Student: What is the target, and where is the site?

Tutor: It is a SUKH-4 family immunity protein from Streptomyces zhihengii, possibly just one domain of it. The site centers on a strand, flanked by hydrophobic loop and helix residues and an acidic patch.

Student: The binder is a 64-residue minibinder, and these are the sequences.

Target: MLTTIPPQRLLDVFGITGVVYFAIPQESGLRQETAGFLSSTGLPTSKWFTPEDDLEERESISRTSGLLEYFEDEGSEAPAGCENWEVLGRLLHWTIFIDPESGKVYEIPEGDDVITEIHTDVTSLVHALIVLQEGEREFKGISDPDYTVHADIVERMKSEILRIDETPFSGAESCWNRLFEEISLGMWG

Starting binder: RPTYRVEVEDGNLSLIETDDDGRRAIRRYDLETGEPHVLSADLTSELTEDDLDELFKRLAKRFA

The predicted pose of the binder on its target:
């Protein structure tokens, strides 16, 4: 697990206008290290990830409506304690949120009620987003008729993410497995 | 609860606060003169004005 991501690292990768900072959510019960990360390091905006405050669609789970309302609308039973969970943003078609007590990051697919843990903590999430952002500079727009270079870049990116956290790729249907398959097929450039 | 980001327009850095009521610029930093300005005193943030000023100074320093 990365112990820290320097705030400057995030600004360098995503640009000073591509980082969103969250107020320290005293009422949410977030761990001190999570609250510190969200307020001082922030979450990036990219083509793949939109922090909660930049969400334009009403279909996404918002911080104000919470997961309880979402599960009630779907006719499903909400996880115990989810009324305190925080929505961090949206990664493609997945809503990304965090359990404040454990610090674990979860995903829920659009239009579905299946919750999957995808990161051990927010540091792991942002590390994966950094790896993806830097990897795109290598795979986007290259001439690669058989997609062998794409596959090599994907394996390197996956290895970098797995070096600090095994969780992102543990579920076969996780957003990271789906996205990296698309990248290996050249669907993202 | 509010979030914060920086926008750049017409030679200025603007610190933007976003909450359930919308988004507003609360601080400005003139990139040419280095002059900071407070655009709003009515914050809805749980962060103090000192915390916000320190954050904005850190971000603006990266353009110096």
């Amino acid at each position: 697990m990365l112990t820290t991501i320097p705030p400057q690292r995030l600004l360098d990768v995503f640009g000073i206008t591509g980082v969103v900072y969250f107020a320290i959510p005293q009422e949410s019960g977030l761990r001190q290290e999570t609250a510190g990360f969200l307020s001082s390091t922030g979450l990036p905006t990219s083509k793949w990830f939109t922090p909660e405050d930049d969400l334009e669609e009403r279909e996404s789970i918002s911080r104000t409506s919470g997961l309880l309302e979402y599960f009630e609308d779907e006719g499903s039973e909400a996880p115990a304690g989810c009324e305190n969970w925080e929505v961090l943003g949206r990664l493609l078609h997945w809503t990304i949120f965090i359990d404040p007590e454990s610090g674990k990051v979860y995903e829920i697919p659009e239009g579905d009620d299946v919750i999957t843990e995808i990161h051990t903590d927010v540091t792991s999430l942002v590390h994966a987003l950094i790896v993806l952002q830097e990897g795109e500079r290598e795979f986007k727009g290259i001439s690669d008729p058989d997609y062998t270079v794409h596959a090599d870049i994907v394996e390197r990116m996956k290895s970098e993410i797995l070096r600090i956290d095994e969780t992102p790729f543990s579920g076969a249907e996780s957003c990271w497995n789906r996205l990296f398959e698309e990248i290996s097929l050249g669907m993202w450039g | 609860r509010p979030t914060y980001r920086v926008e750049v327009e017409d030679g200025n850095l603007s610190l933007i606060e976003t909450d359930d009521d919308g988004r507003r610029a609360i601080r400005r930093y003139d990139l040419e003169t280095g002059e900071p300005h407070v655009l709003s005193a009515d914050l809805t943030s749980e962060l103090t004005e000192d915390d916000l000023d320190e954050l904005f100074k850190r971000l603006a320093k990266r353009f110096a």

How do they fit together?

Tutor: Binder P2 and Y4 form backbone hydrogen bonds with target A23 and Y21, while the binder's helix lies against target L11, I16 and Y21. All structures and outcomes here are computational estimates, not measurements.

Student: What does P to V at position 2 do?

Tutor: It ranks far lower than the start. Binder P2, just before the first strand, rests against target A23, and with valine there is no reliable placement of the binder. Losing proline's rigidity might matter, but the contacts cannot establish that.

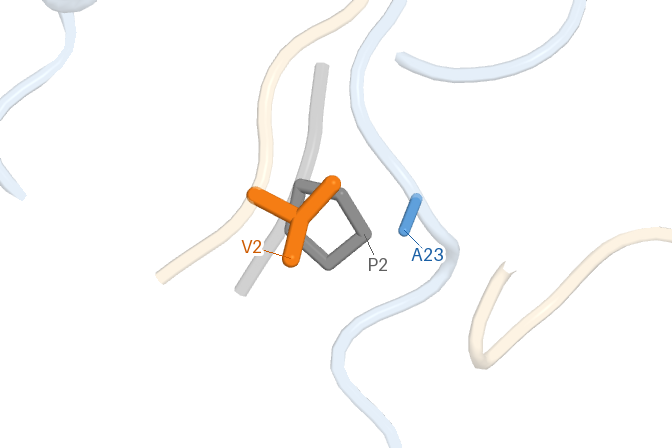
P to V at position 2 beside target A23, overlaid on the earlier pose, with the old side chain gray, the new one orange and target residues blue. These views use one predicted model apiece and draw its polar contacts as dashes; the text goes by what most predictions agree on, which may be fewer bonds.

Student: And R to Q at position 24, R to E at 28 and D to E at 51?

Tutor: Together they are computed to be strongly unfavorable, so the start remains the current lead. None of these third-strand and helix residues has a lasting target contact, yet the binding arrangement becomes uncertain. The added negative charge may suit this acidic target poorly.

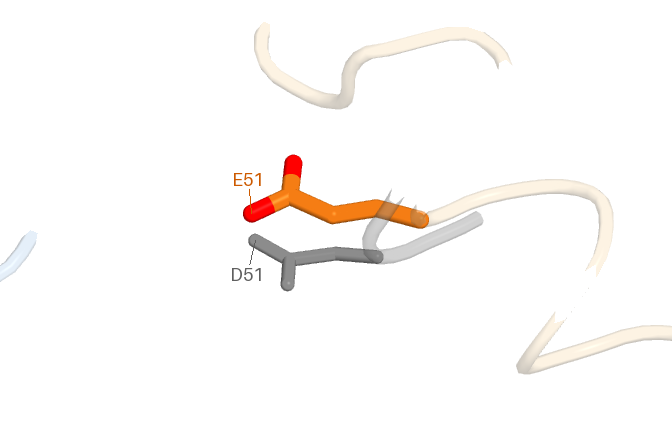
D to E at position 51, with no target residue close enough to draw.

Student: What about P to V at position 2, V to A at 6 and R to Y at 62?

Tutor: This variant ranks higher and becomes the current lead. Binder V2 keeps proline's contacts, and A6, in the first strand, settles against target I16. In the helix, Y62 trades arginine's salt bridge to target D12 and contact with Q8 for packing across L11 and I16, a plausible home for an aromatic ring. Binder R1 also gains a salt bridge to target E52. No substitution earns the credit alone, but V2 is evidently tolerated in this company.

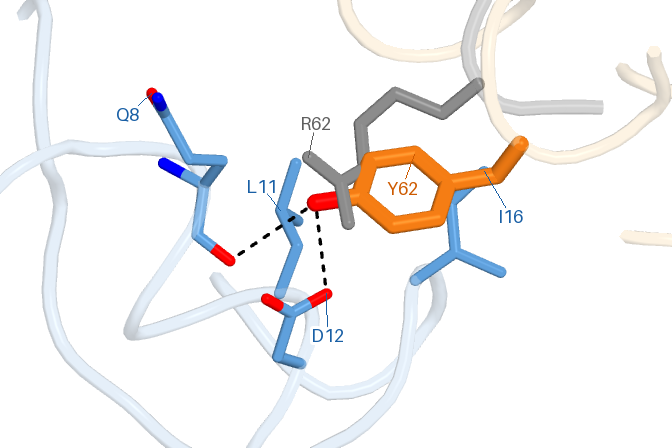
R to Y at position 62, with target Q8, L11, D12 and I16.

Student: How does L to Y at position 59 fare?

Tutor: It ranks far below the current lead. Binder L59 sits in the helix against target L11 and I16, and tyrosine leaves no trustworthy pose. The space probably cannot take a larger ring with a polar tip.

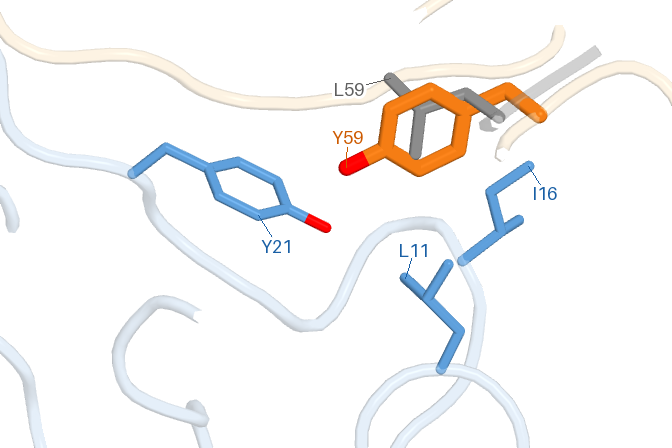
L to Y at position 59, overlaid on the earlier pose, with target L11, I16 and Y21.

Student: D to E at position 50?

Tutor: That is computed to be neutral and is not kept. Neither acid at this helix position engages the target consistently.

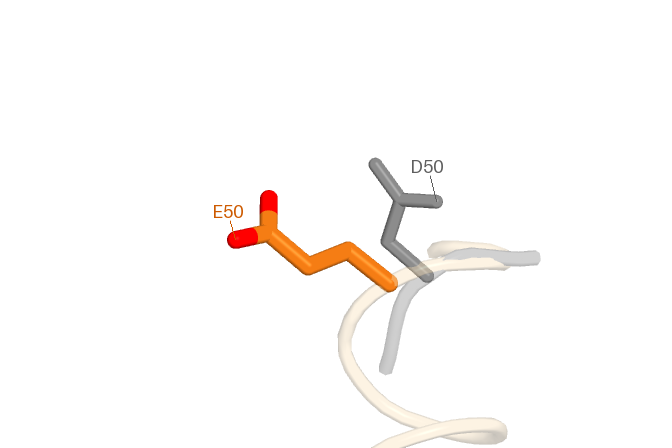
D to E at position 50, with no target residue within drawing range.

Student: And D to Y at position 51?

Tutor: It is computed to be favorable and joins the current lead. The aspartate makes no lasting contact, whereas tyrosine reaches from the helix to lie against target S39 and hydrogen-bond to its backbone. Binder R5 gains a hydrogen bond to target T45, while binder E46 leaves target A23. The longer reach probably helps, and removing a negative charge may too.

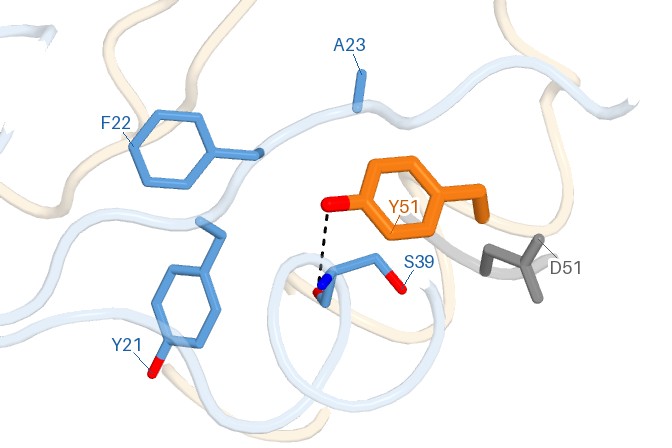
D to Y at position 51, with target Y21, F22, A23 and S39.

Student: What happens with A to Q at position 64?

Tutor: The ranking hardly moves, so alanine stays. This is the binder's C-terminal residue, and neither side chain holds on to the target.

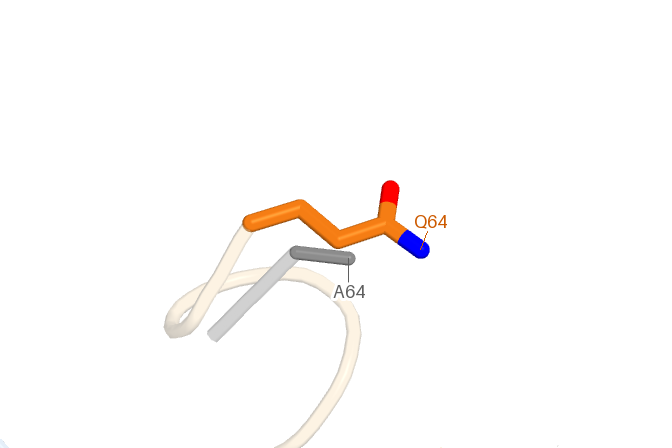
A to Q at position 64, with no target residue near enough to show.

Student: T to R at position 18?

Tutor: It ranks level with the current lead and is not adopted. Binder T18, in the second strand, has no persistent contact in that design. Arginine lies against target D53, hydrogen-bonds to its backbone and forms a salt bridge with D54. The cost of desolvating and ordering it may cancel the gain.

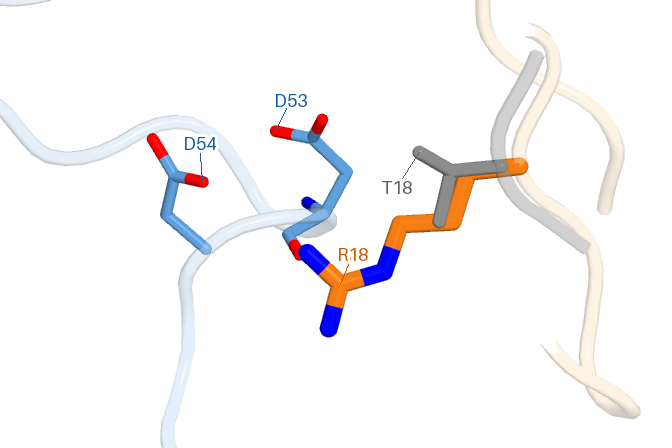
T to R at position 18, with target D53 and D54.

Student: And T to A at position 18?

Tutor: This is also computed to be neutral, and threonine stays. Alanine makes no lasting contact either, so the position appears to contribute little.

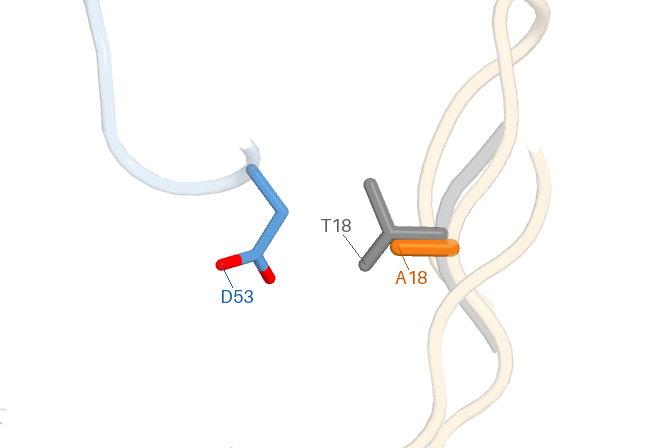
T to A at position 18, with target D53.

Student: What about L to F at position 13, L to F at 47 and Y to N at 62?

Tutor: The variant ranks about the same and is set aside. Binder position 13, in the second strand, loses a marginal touch on target I16, while loop residue F47 meets target A23 as leucine does. Binder N62 gives up tyrosine's packing and backbone hydrogen bond at target L11, but keeps I16 and hydrogen-bonds to Q8. A ring at 62 thus seems dispensable in this combination.

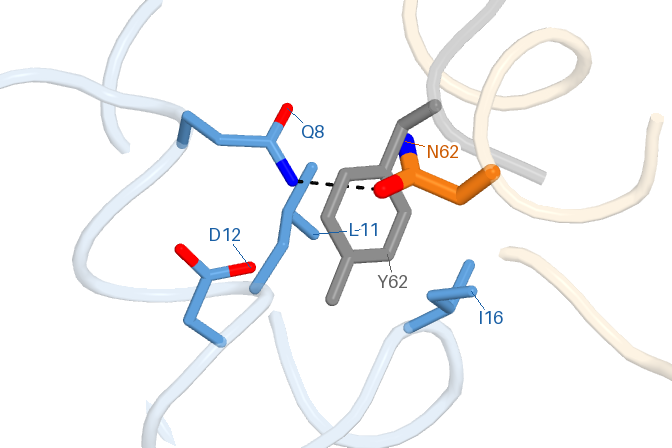
Y to N at position 62, with target Q8, L11, D12 and I16.

Student: D to P at position 20 with R to F at 58?

Tutor: The pair is computed to be neutral, leaving the current lead unchanged. Binder loop position 20 stays clear of the target. In the helix, F58 exchanges arginine's hydrogen bond to the backbone of target S40 for packing on P7 and L11, perhaps an even trade.

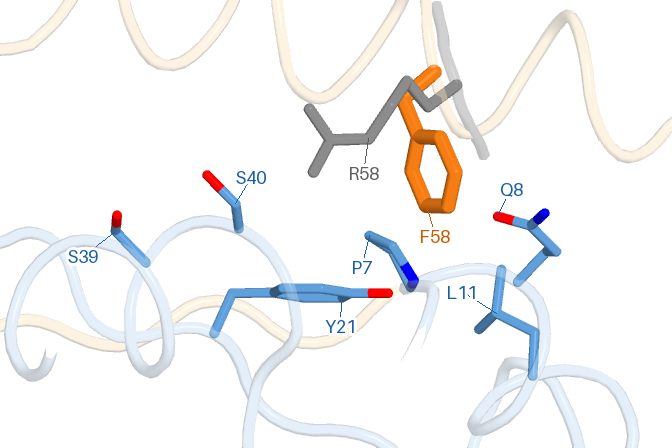
R to F at position 58, with target P7, Q8, L11, Y21, S39 and S40.

Student: How about R to F at position 5 and L to M at 59?

Tutor: They are computed to be strongly unfavorable, and the binder has no dependable pose. Binder R5, in the first strand, forms salt bridges with target D53 and D54 and a hydrogen bond with T45, which phenylalanine cannot replace. Methionine may also fit target L11, I16 and Y21 less snugly than leucine. Either could be responsible.

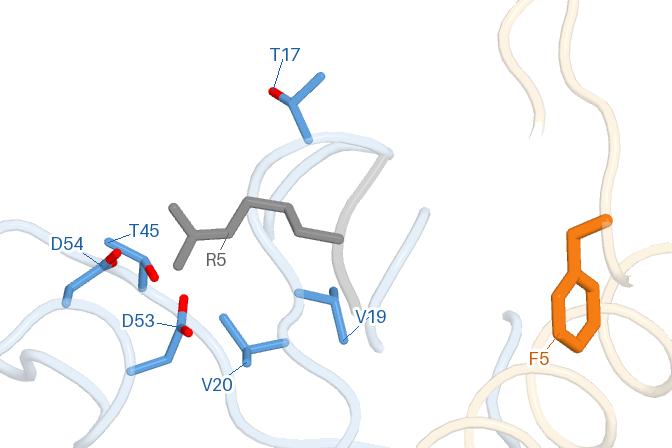
R to F at position 5, overlaid on the earlier pose, with target T17, V19, V20, T45, D53 and D54.

Student: D to N at position 19 with L to M at 47?

Tutor: This variant ranks higher, and both substitutions enter the current lead. Binder position 19, in the second strand, stays off the target, and M47 lies against target A23 as leucine does. The contacts do not explain the gain, though one less negative charge could help.

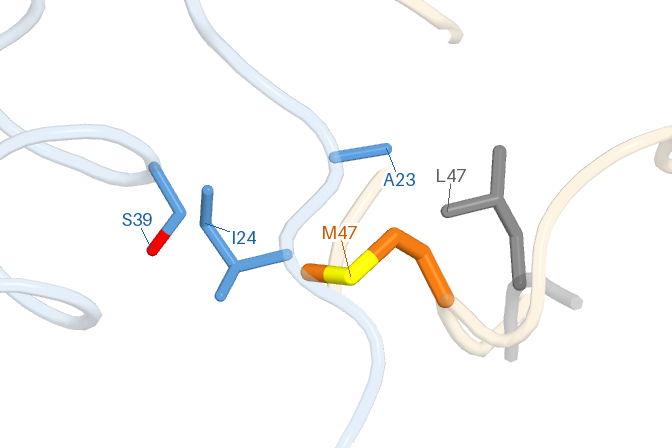
L to M at position 47, with target A23, I24 and S39.

Student: Y to R at position 4, L to Y at 55 and F to L at 63?

Tutor: That combination ranks far lower. Binder R4 keeps the backbone hydrogen bond to target Y21, and both it and helix residue Y55 lie against that tyrosine. But L63, at the helix end, loses phenylalanine's contact with target I16. Binder A6 also leaves I16, and binder R5 loses its bonds to target T17 and D54. This suggests a shifted fit, with no single culprit established.

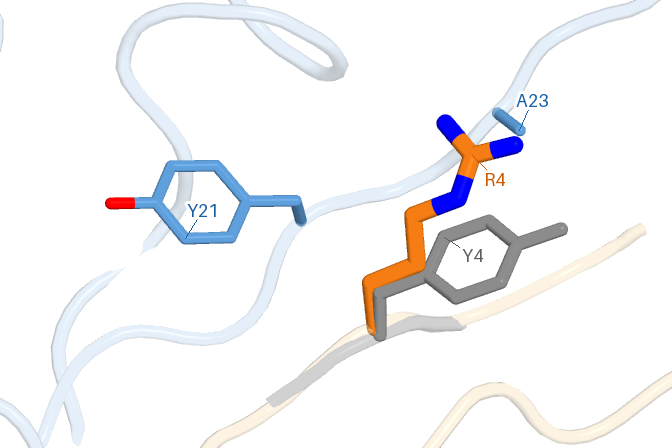
Y to R at position 4, with target Y21 and A23.

Student: D to P at position 20 with F to Y at 63?

Tutor: The result is computed to be unfavorable. Binder P20 only grazes target R63, and binder Y63 only grazes target I16, where phenylalanine packs well. Binder R1 and V2 also lose packing on target F22 and A23. Since P20 appears earlier in a neutral variant, the added hydroxyl is the likelier cause, though that is an inference.

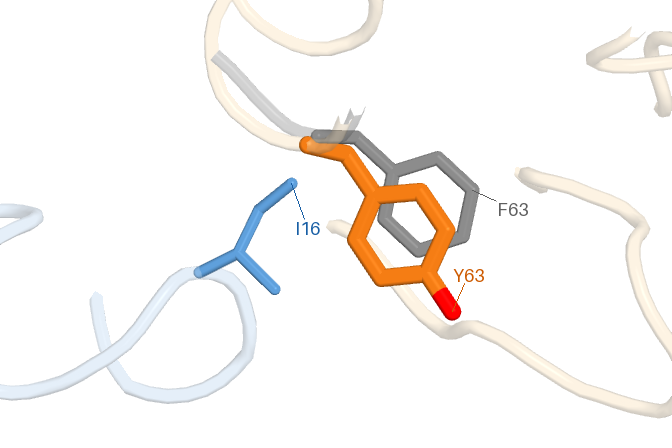
F to Y at position 63, with target I16.

Student: And L to V at position 13, L to H at 55 and F to L at 63?

Tutor: This ranks far below the current lead. Binder H55 keeps target Y21 and adds contact with S40 and a hydrogen bond to the S39 backbone. However, the smaller binder V13 and L63 scarcely reach target I16, and binder A6 loses it, although binder V8 moves in. Poorer coverage of I16 plausibly outweighs the new contacts.

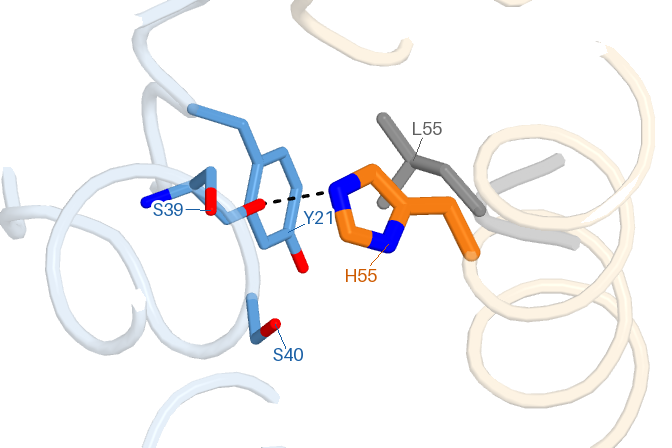
L to H at position 55, with target Y21, S39 and S40.

Student: Which design is best overall?

Tutor: The current lead, carrying V2, A6, N19, M47, Y51 and Y62. It ranks far higher than the start, with a confidently predicted interface.

Final binder: RVTYRAEVEDGNLSLIETNDDGRRAIRRYDLETGEPHVLSADLTSEMTEDYLDELFKRLAKYFA

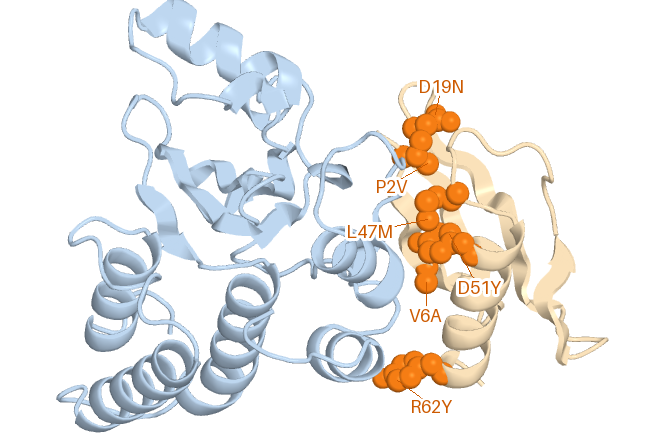
The final complex, with the target pale blue, the binder pale orange and side chains that differ from the start as orange spheres.

Student: So what does this target want from a binder?

Tutor: The predictions favor backbone pairing of binder positions 2 and 4 with target A23 and Y21, alongside close hydrophobic packing on target L11, I16 and Y21. That means leucine at binder 59 and, on evidence from combined substitutions, leucine at 55 and phenylalanine at 63, with A6 and L13 helping to cover target I16. Tyrosine at binder 51 is favored for reaching target S39, and arginine at binder 5 appears suited to the acidic patch. Binder 62 accommodates tyrosine or asparagine, and 47 several hydrophobic side chains, while the substitutions at 18, 50 and 64 make little difference.

The predictions argue against tyrosine at binder 59 and V2 alone in the starting design. More tentatively, they discourage uncovering target I16 or making the binder more negative.